# A nanobody against a mycobacterial Aha1-like domain

The surface this nanobody covers is made largely of loops, bordered by stretches of helix and strand, with a tryptophan and several aliphatic side chains set among polar and acidic residues. It belongs to the Activator of Hsp90 ATPase homologue 1/2-like C-terminal domain-containing protein from Mycobacteriales. Every structure here is predicted, and every verdict on binding is computed from those structures rather than measured.

Target sequence: MTTITDVRREVTVATTPERAFDLFTNRMVEWWPEEHHLATSPVVAMTVEPRVGGRIYDSCEDGSESVWGQVTEWDPPAGFTFAWMITGTWQLETDVDKASRVSVSFAPDGDGTRVTVVHKDFWRLGEGGQGMADAVGAAEGWGSGLKRFAEFAAG

Starting nanobody (VHH): QVQLVESGGGMVQPGGSLRLSCAASGFTFSKHIMSWVRRAPGKGPEWVSVIPPKWPATSYADSVEGRFTISRDNAKNTLYLQMNSLKPEDTALYYCARQPGLTNVLENGYWGQGTQVTVSS

Folding the sequences together gives this model.
Amino acid sequence: MTTITDVRREVTVATTPERAFDLFTNRMVEWWPEEHHLATSPVVAMTVEPRVGGRIYDSCEDGSESVWGQVTEWDPPAGFTFAWMITGTWQLETDVDKASRVSVSFAPDGDGTRVTVVHKDFWRLGEGGQGMADAVGAAEGWGSGLKRFAEFAAG
Amino acid sequence: QVQLVESGGGMVQPGGSLRLSCAASGFTFSKHIMSWVRRAPGKGPEWVSVIPPKWPATSYADSVEGRFTISRDNAKNTLYLQMNSLKPEDTALYYCARQPGLTNVLENGYWGQGTQVTVSS
Repeated sequence: MTTITDVRREVTVATTPERAFDLFTNRMVEWWPEEHHLATSPVVAMTVEPRVGGRIYDSCEDGSESVWGQVTEWDPPAGFTFAWMITGTWQLETDVDKASRVSVSFAPDGDGTRVTVVHKDFWRLGEGGQGMADAVGAAEGWGSGLKRFAEFAAG
Repeated sequence: QVQLVESGGGMVQPGGSLRLSCAASGFTFSKHIMSWVRRAPGKGPEWVSVIPPKWPATSYADSVEGRFTISRDNAKNTLYLQMNSLKPEDTALYYCARQPGLTNVLENGYWGQGTQVTVSS
């Protein structure tokens, strides 16, 4: 039986853990790659509700919302964890127990902050778990997203 | 105005191959999640494969993994399904579907009319 390897990606940004956490969670729409939006109407805001059980969702021009995450751990400025509420067939998951997990940590690294994303628990998806791991682990996945974040945080 | 037109179906012997195409128009193809869905005789619809617009991340039903390959050409507004090592249980009407965001494609997808694939000796 082949286990699905966790996807770990990181960047270092030239700011404090507190600032990096704030930029990551409160200004997500400004750095999240536009090409990774999965809503059918233009996204005008992205929201991370700052608490365990909080939603992570897109707000769209047509007034719709697309909930794609649920916060499972909230520990500012050190990090947070959320359920990735997207199925292996790229549909909305509504059962948090069937969703993979994304942990984001913000640790001091010299004069800056190391931001680490670990996407894990792909076994929860059942069918399509390996496909999701391949997707988010590809160059266009979390690596591209974190590069965009680092560029945003520098400017 | 959304149109999805499938082609490439036909009759093939077990172990054979077919390549399905889906011509899309009336929407910005390159921004949408696209899926293949099939309906076998006497069965309800079954999701087969999905390809997001920009992520290099395809996914397949267990029953077809290793045998089928979904791909897309965003410049040509075309979705493809390469089907290899076909089995009699792959016999079905195959639909190209536009998946509205992260919704369930079987319930909320925009489907074409389908193309018949028949695998028999």

Numbering runs sequentially along each chain and follows no antibody scheme. Each step mutates the current lead, the best binder so far, beginning with the starting design.

## Around target L38 and the W90 loop

Binder T103 and V105, both in CDR3, only graze target Q91. Going by the prediction, should T103->L + V105->Q be avoided?

Yes, predicted binding drops. The variant has no reliable placement on the target, so contacts cannot explain the decline, and neither mutation can be blamed alone.

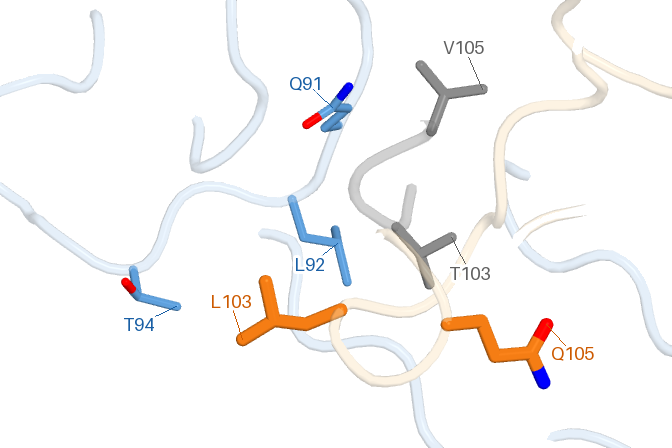
T103->L + V105->Q near target Q91, L92 and T94, with old side chains gray, new ones orange and target residues blue. Each close-up shows one of several predicted models, with close polar atoms joined by dashes; the description keeps to bonds found in a majority of the models.

Binder I33 in CDR1 rests against target L38, and binder S59 in CDR2 hydrogen-bonds to the backbone of target G88. Is I33->G + S59->R predicted to improve on the current lead?

No, it is a step backward, and its pose is uncertain. Glycine removes a hydrophobic side chain, while arginine puts a long, charged one in place of a small one. Either could be responsible.

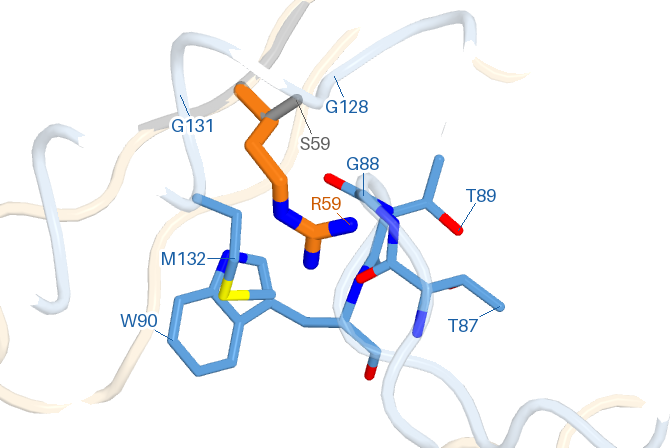
S59->R laid onto the earlier design's pose, near target G88, G128 and G131.

In CDR3, binder Q99 hydrogen-bonds to the backbone of target W90. Binder L102 nestles among target L38, I86, W90, Q91 and L92, and shares a backbone hydrogen bond with L92. Would Q99->R + L102->M be expected to lose grip on the target?

Yes, its modelled grip loosens, and no dependable pose emerges. Two contacting residues change together, so this step cannot separate their effects.

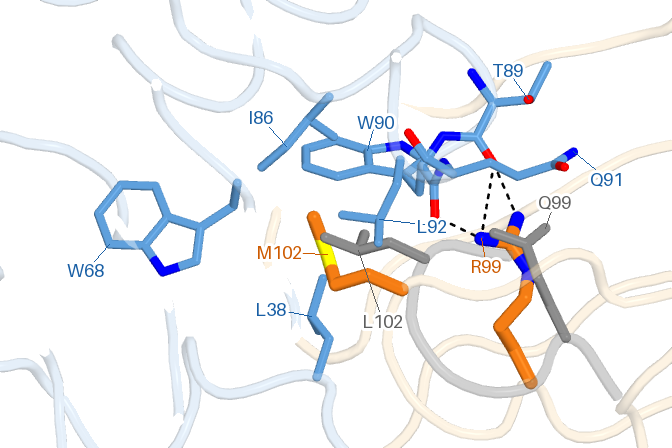
Q99->R + L102->M with target L38, I86, T89, W90 and L92.

If you tried L102->G alone, removing the side chain that lies against target L38, I86 and L92, what would you anticipate?

The prediction is a decline. The variant cannot be placed with confidence, but a likely reason is that glycine leaves this hydrophobic patch uncovered and makes CDR3 more flexible.

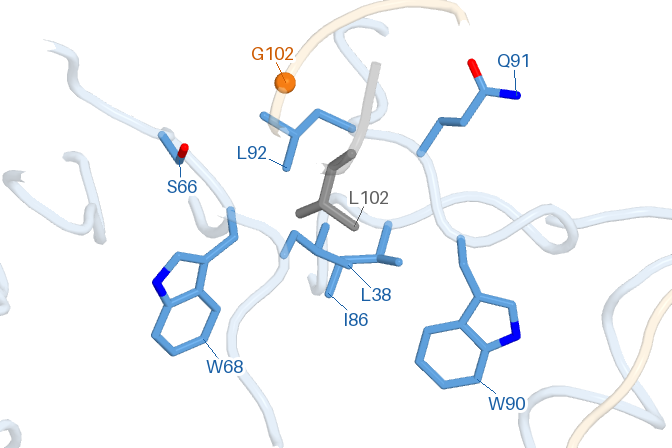
L102->G beside target L38, I86, W90 and L92.

Does L102->I, which offers the same target patch an isomer of leucine, sacrifice predicted binding strength?

Yes, computed strength falls, again without a trustworthy pose. Isoleucine matches leucine in size but branches closer to the backbone, which suggests that shape matters here as well as hydrophobicity.

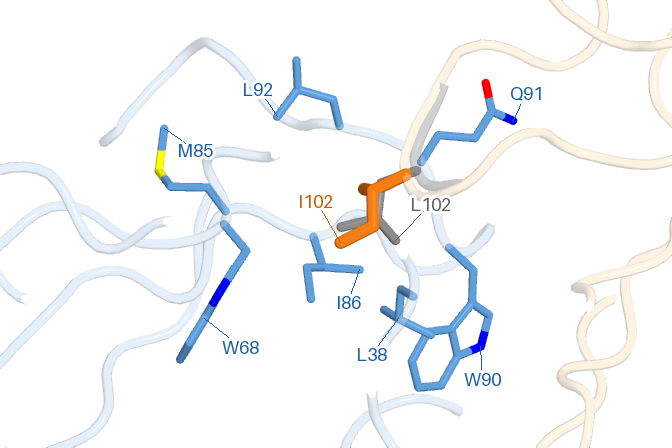
L102->I beside target L38, W68, I86 and L92.

Should Q99->R be avoided on its own, where it replaces the glutamine bonded to the backbone of target W90?

Yes, predicted binding drops even with binder L102 intact. The new contacts are uncertain, though arginine may be too long to reproduce that hydrogen bond. The effect of L102->M alone remains unknown.

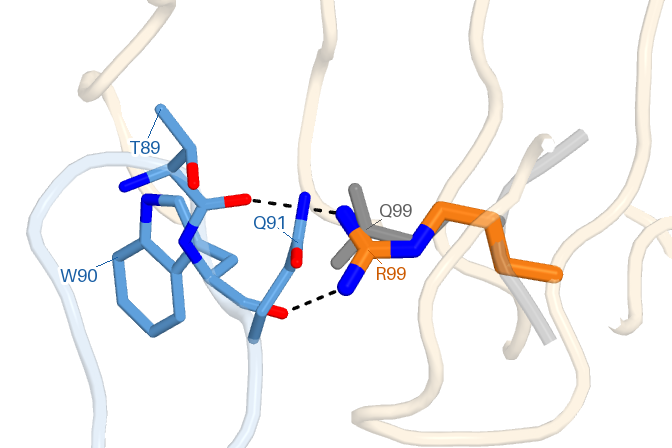
Q99->R next to target T89, W90 and Q91.

## CDR2 beside the target helix

Binder A57 in CDR2 lies against target A135, in a helix. Is A57->K predicted to be an improvement?

No, it ranks below the current lead. With no reliable pose, the reason is only an inference: a long, charged lysine may fit poorly where a methyl group meets the helix.

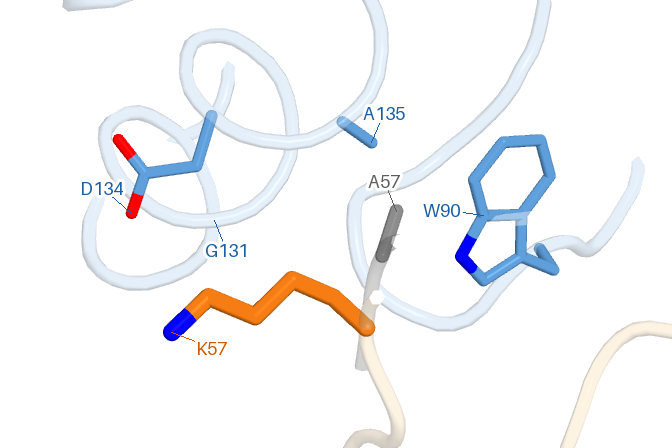
A57->K near target W90, G131, D134 and A135.

Next door, binder T58 has only a glancing contact with target G131. Would T58->N loosen the modelled grip?

No, the predicted grip stays about the same, although the variant's placement is uncertain. That fits a residue with little part in the interface. The mutation is not kept.

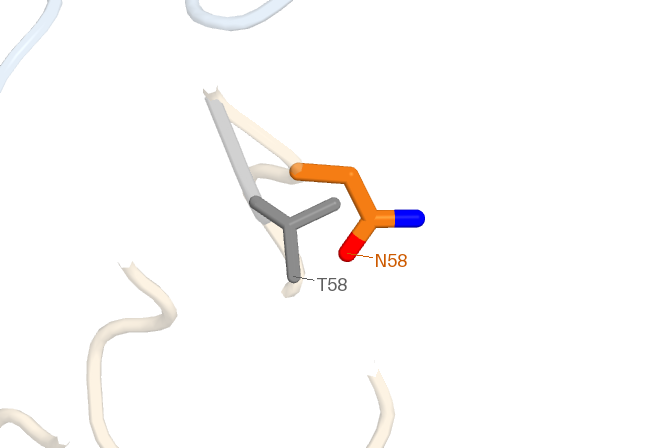
T58->N, with no target residue close enough to be drawn.

## The loops carrying target L38 and G88

Binder I33 leans on target L38, while binder G101 in CDR3 just brushes target L38, T40 and W90. What would you anticipate from I33->A + G101->D?

Predicted binding declines, and there is no dependable pose to inspect. Both variants that shorten I33 fare worse, but each carries a second mutation, so the cause stays open.

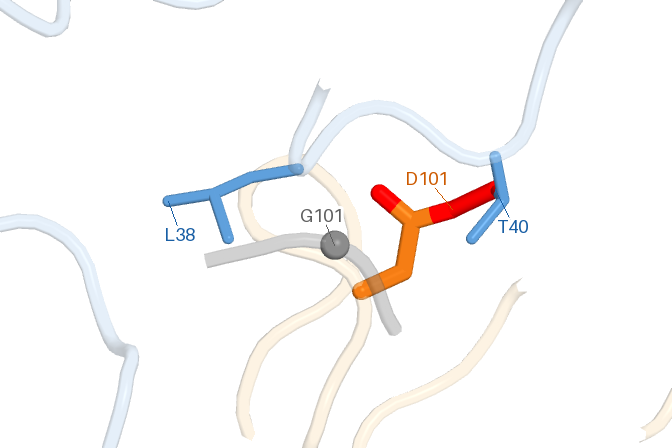
G101->D beside target L38 and T40.

Binder V50 in CDR2 touches target T89, and binder L102 occupies the patch around target I86 and L92. Does V50->Y + L102->F sacrifice computed binding strength?

Yes, predicted strength is lost, and the pose is unresolved. Either aromatic ring might crowd a site that suits a smaller aliphatic group. The starting design remains the current lead.

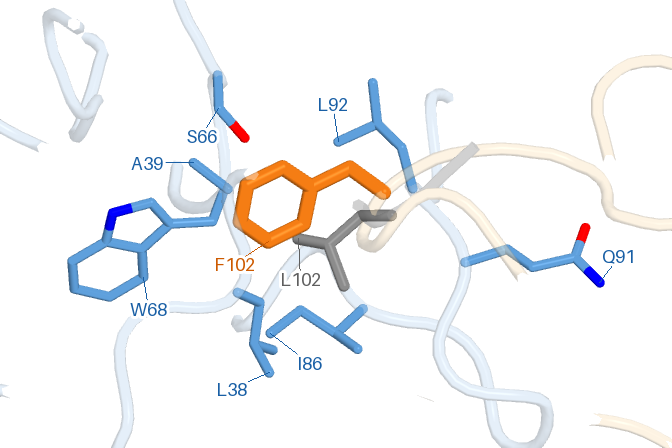
L102->F laid onto the earlier design's pose, among target L38, S66, I86 and L92.

Binder S59 hydrogen-bonds to the backbone of target G88. Should S59->N be avoided?

No, it boosts predicted binding greatly, and this variant becomes the current lead. N59 keeps the bond to G88, adds one to the backbone of target G128, and sits against target G128 and G131. Glycines leave their backbone accessible, and a compact amide seems to have the reach to bridge the two loops, where serine may be too short and arginine too long.

Elsewhere, binder P53 meets target L38, the backbone of binder A57 bonds to target W90, and binder Q99 bonds to the backbone of target T89. Binder P56 loses touch with target A138.

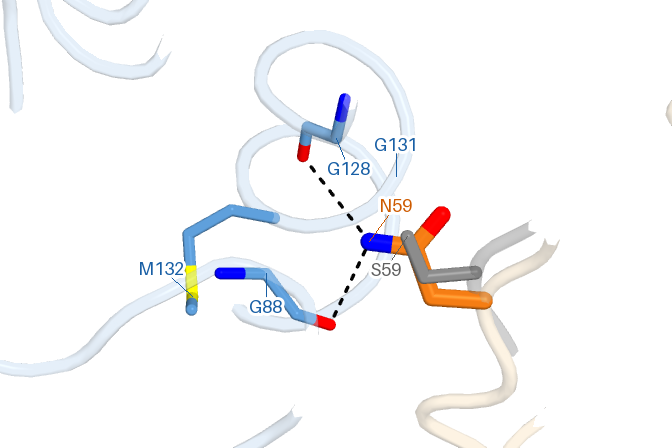
S59->N with target G88, G128, G131 and M132.

Binder P52 in CDR2 rests on target W90. Is P52->L predicted to improve on the current lead, which now carries N59?

Yes, it is an improvement and is carried forward. L52 touches both W90 and target L38, probably making a more continuous hydrophobic contact. The gain comes even though binder V50 loses its contact with W90 and binder A57 loses its hydrogen bond there.

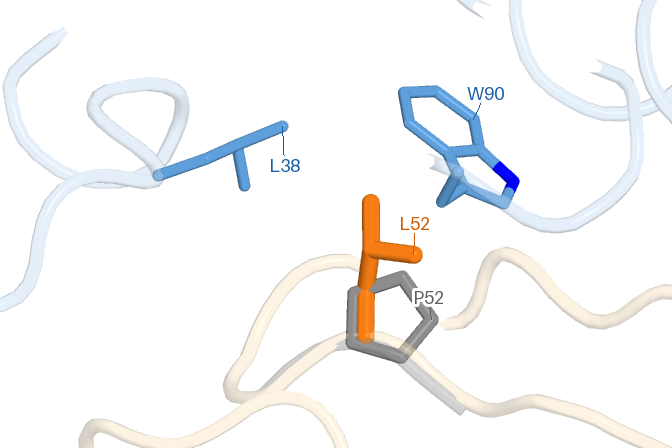
P52->L beside target L38 and W90.

## CDR3 and the base of CDR2

Binder G101 lightly touches target L38, T40 and W90, and binder V105 skims target Q91. Would G101->D + V105->H be expected to lose grip?

No, the modelled grip tightens, and both mutations join the current lead. D101 lies against target A39 and T40, hydrogen-bonding to both the backbone and side chain of T40. H105 settles against target D62 and S64.

The rest of CDR3 adjusts. Binder L102 gains contact with target I86 and trades its backbone bond with target L92 for one with target S66. Binder T103 reaches target A39, while binder N104 leaves target Q91. In CDR2, binder W55 loses a bond to the backbone of target A135.

A carboxylate is a good partner for threonine's hydroxyl and backbone amide, which may explain part of the gain, but neither mutation is tested alone. G101->D also appears in the earlier, lower-ranked pair with I33->A, so the accompanying residues seem to matter.

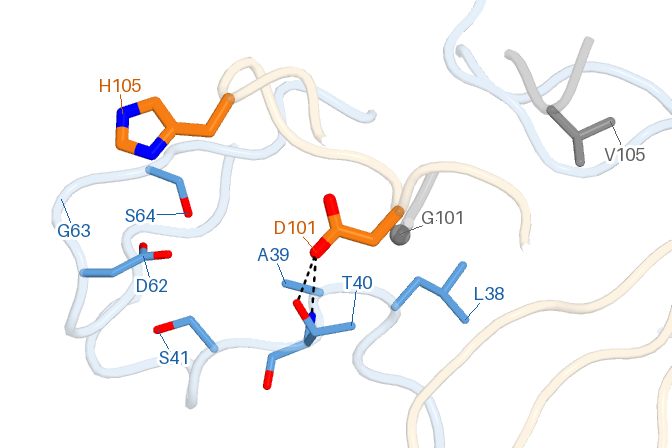
G101->D + V105->H with target A39, T40, D62 and S64.

In the current lead, binder V50 touches target T89 and, once again, W90. What outcome would you anticipate from V50->L?

Predicted binding falls sharply, and valine stays. L50 touches the same target residues, and binder A57 gains contact with target A135, so the contacts do not explain the loss. There may be little room for anything larger than valine, which would also fit the earlier tyrosine variant.

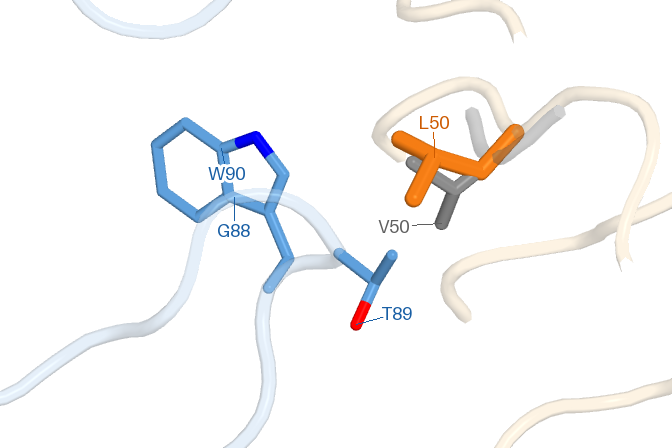
V50->L near target G88, T89 and W90.

Binder L102 now lies among target L38, I86, Q91 and L92, with its backbone bonded to target S66. Does L102->N sacrifice predicted binding strength?

Yes, a great deal of computed strength is lost, so leucine stays. Of those partners, N102 keeps only L92. Binder L52, P56 and D101 also lose contact with target L38, E140 and A39, respectively, while binder T103 and N104 pick up target Q91. Asparagine is close to leucine in shape, so its polarity is the likely mismatch with this hydrophobic patch.

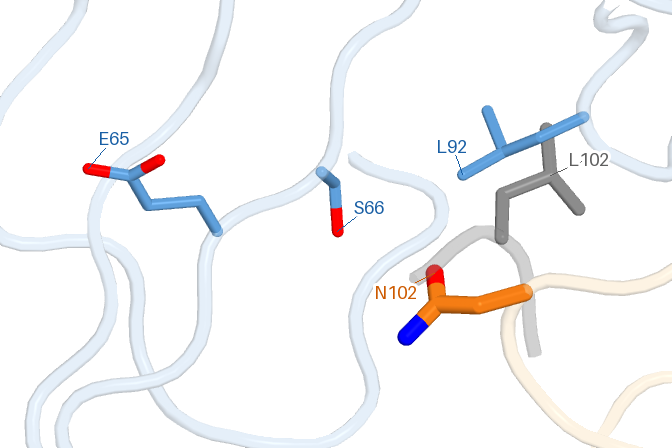
L102->N with the old binder laid onto the new pose, near target E65, S66 and L92.

## The whole interface

The best design overall carries P52->L + S59->N + G101->D + V105->H. It ranks far above the start, and its interface is predicted with confidence.

Final sequence: QVQLVESGGGMVQPGGSLRLSCAASGFTFSKHIMSWVRRAPGKGPEWVSVILPKWPATNYADSVEGRFTISRDNAKNTLYLQMNSLKPEDTALYYCARQPDLTNHLENGYWGQGTQVTVSS

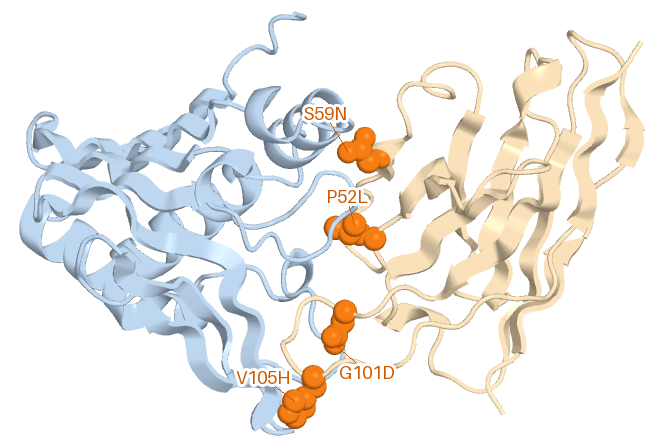
The whole final complex, with the target pale blue, the binder pale orange and the side chains that differ from the start as orange spheres.

The predictions favor a closely fitted hydrophobic center. Binder L102 covers target L38, I86 and L92, binder L52 spans target L38 and W90, and binder V50 meets target T89 and W90. Binder W55 lies against target H36, W90, A135 and V136, and binder W47 against target T89, though neither tryptophan is tested by mutation.

Around that center, they favor polar side chains that reach the target's loop backbone: binder N59 for target G88 and G128, and binder Q99 for target T89. Binder D101 and H105 are favored as a pair, facing target T40 and target D62 and S64, respectively.

They disfavor lysine at binder position 57, arginine at 99, leucine at 50, and glycine, isoleucine or asparagine at 102. At positions 50 and 102, even a swap between similar hydrophobic residues is predicted to weaken binding.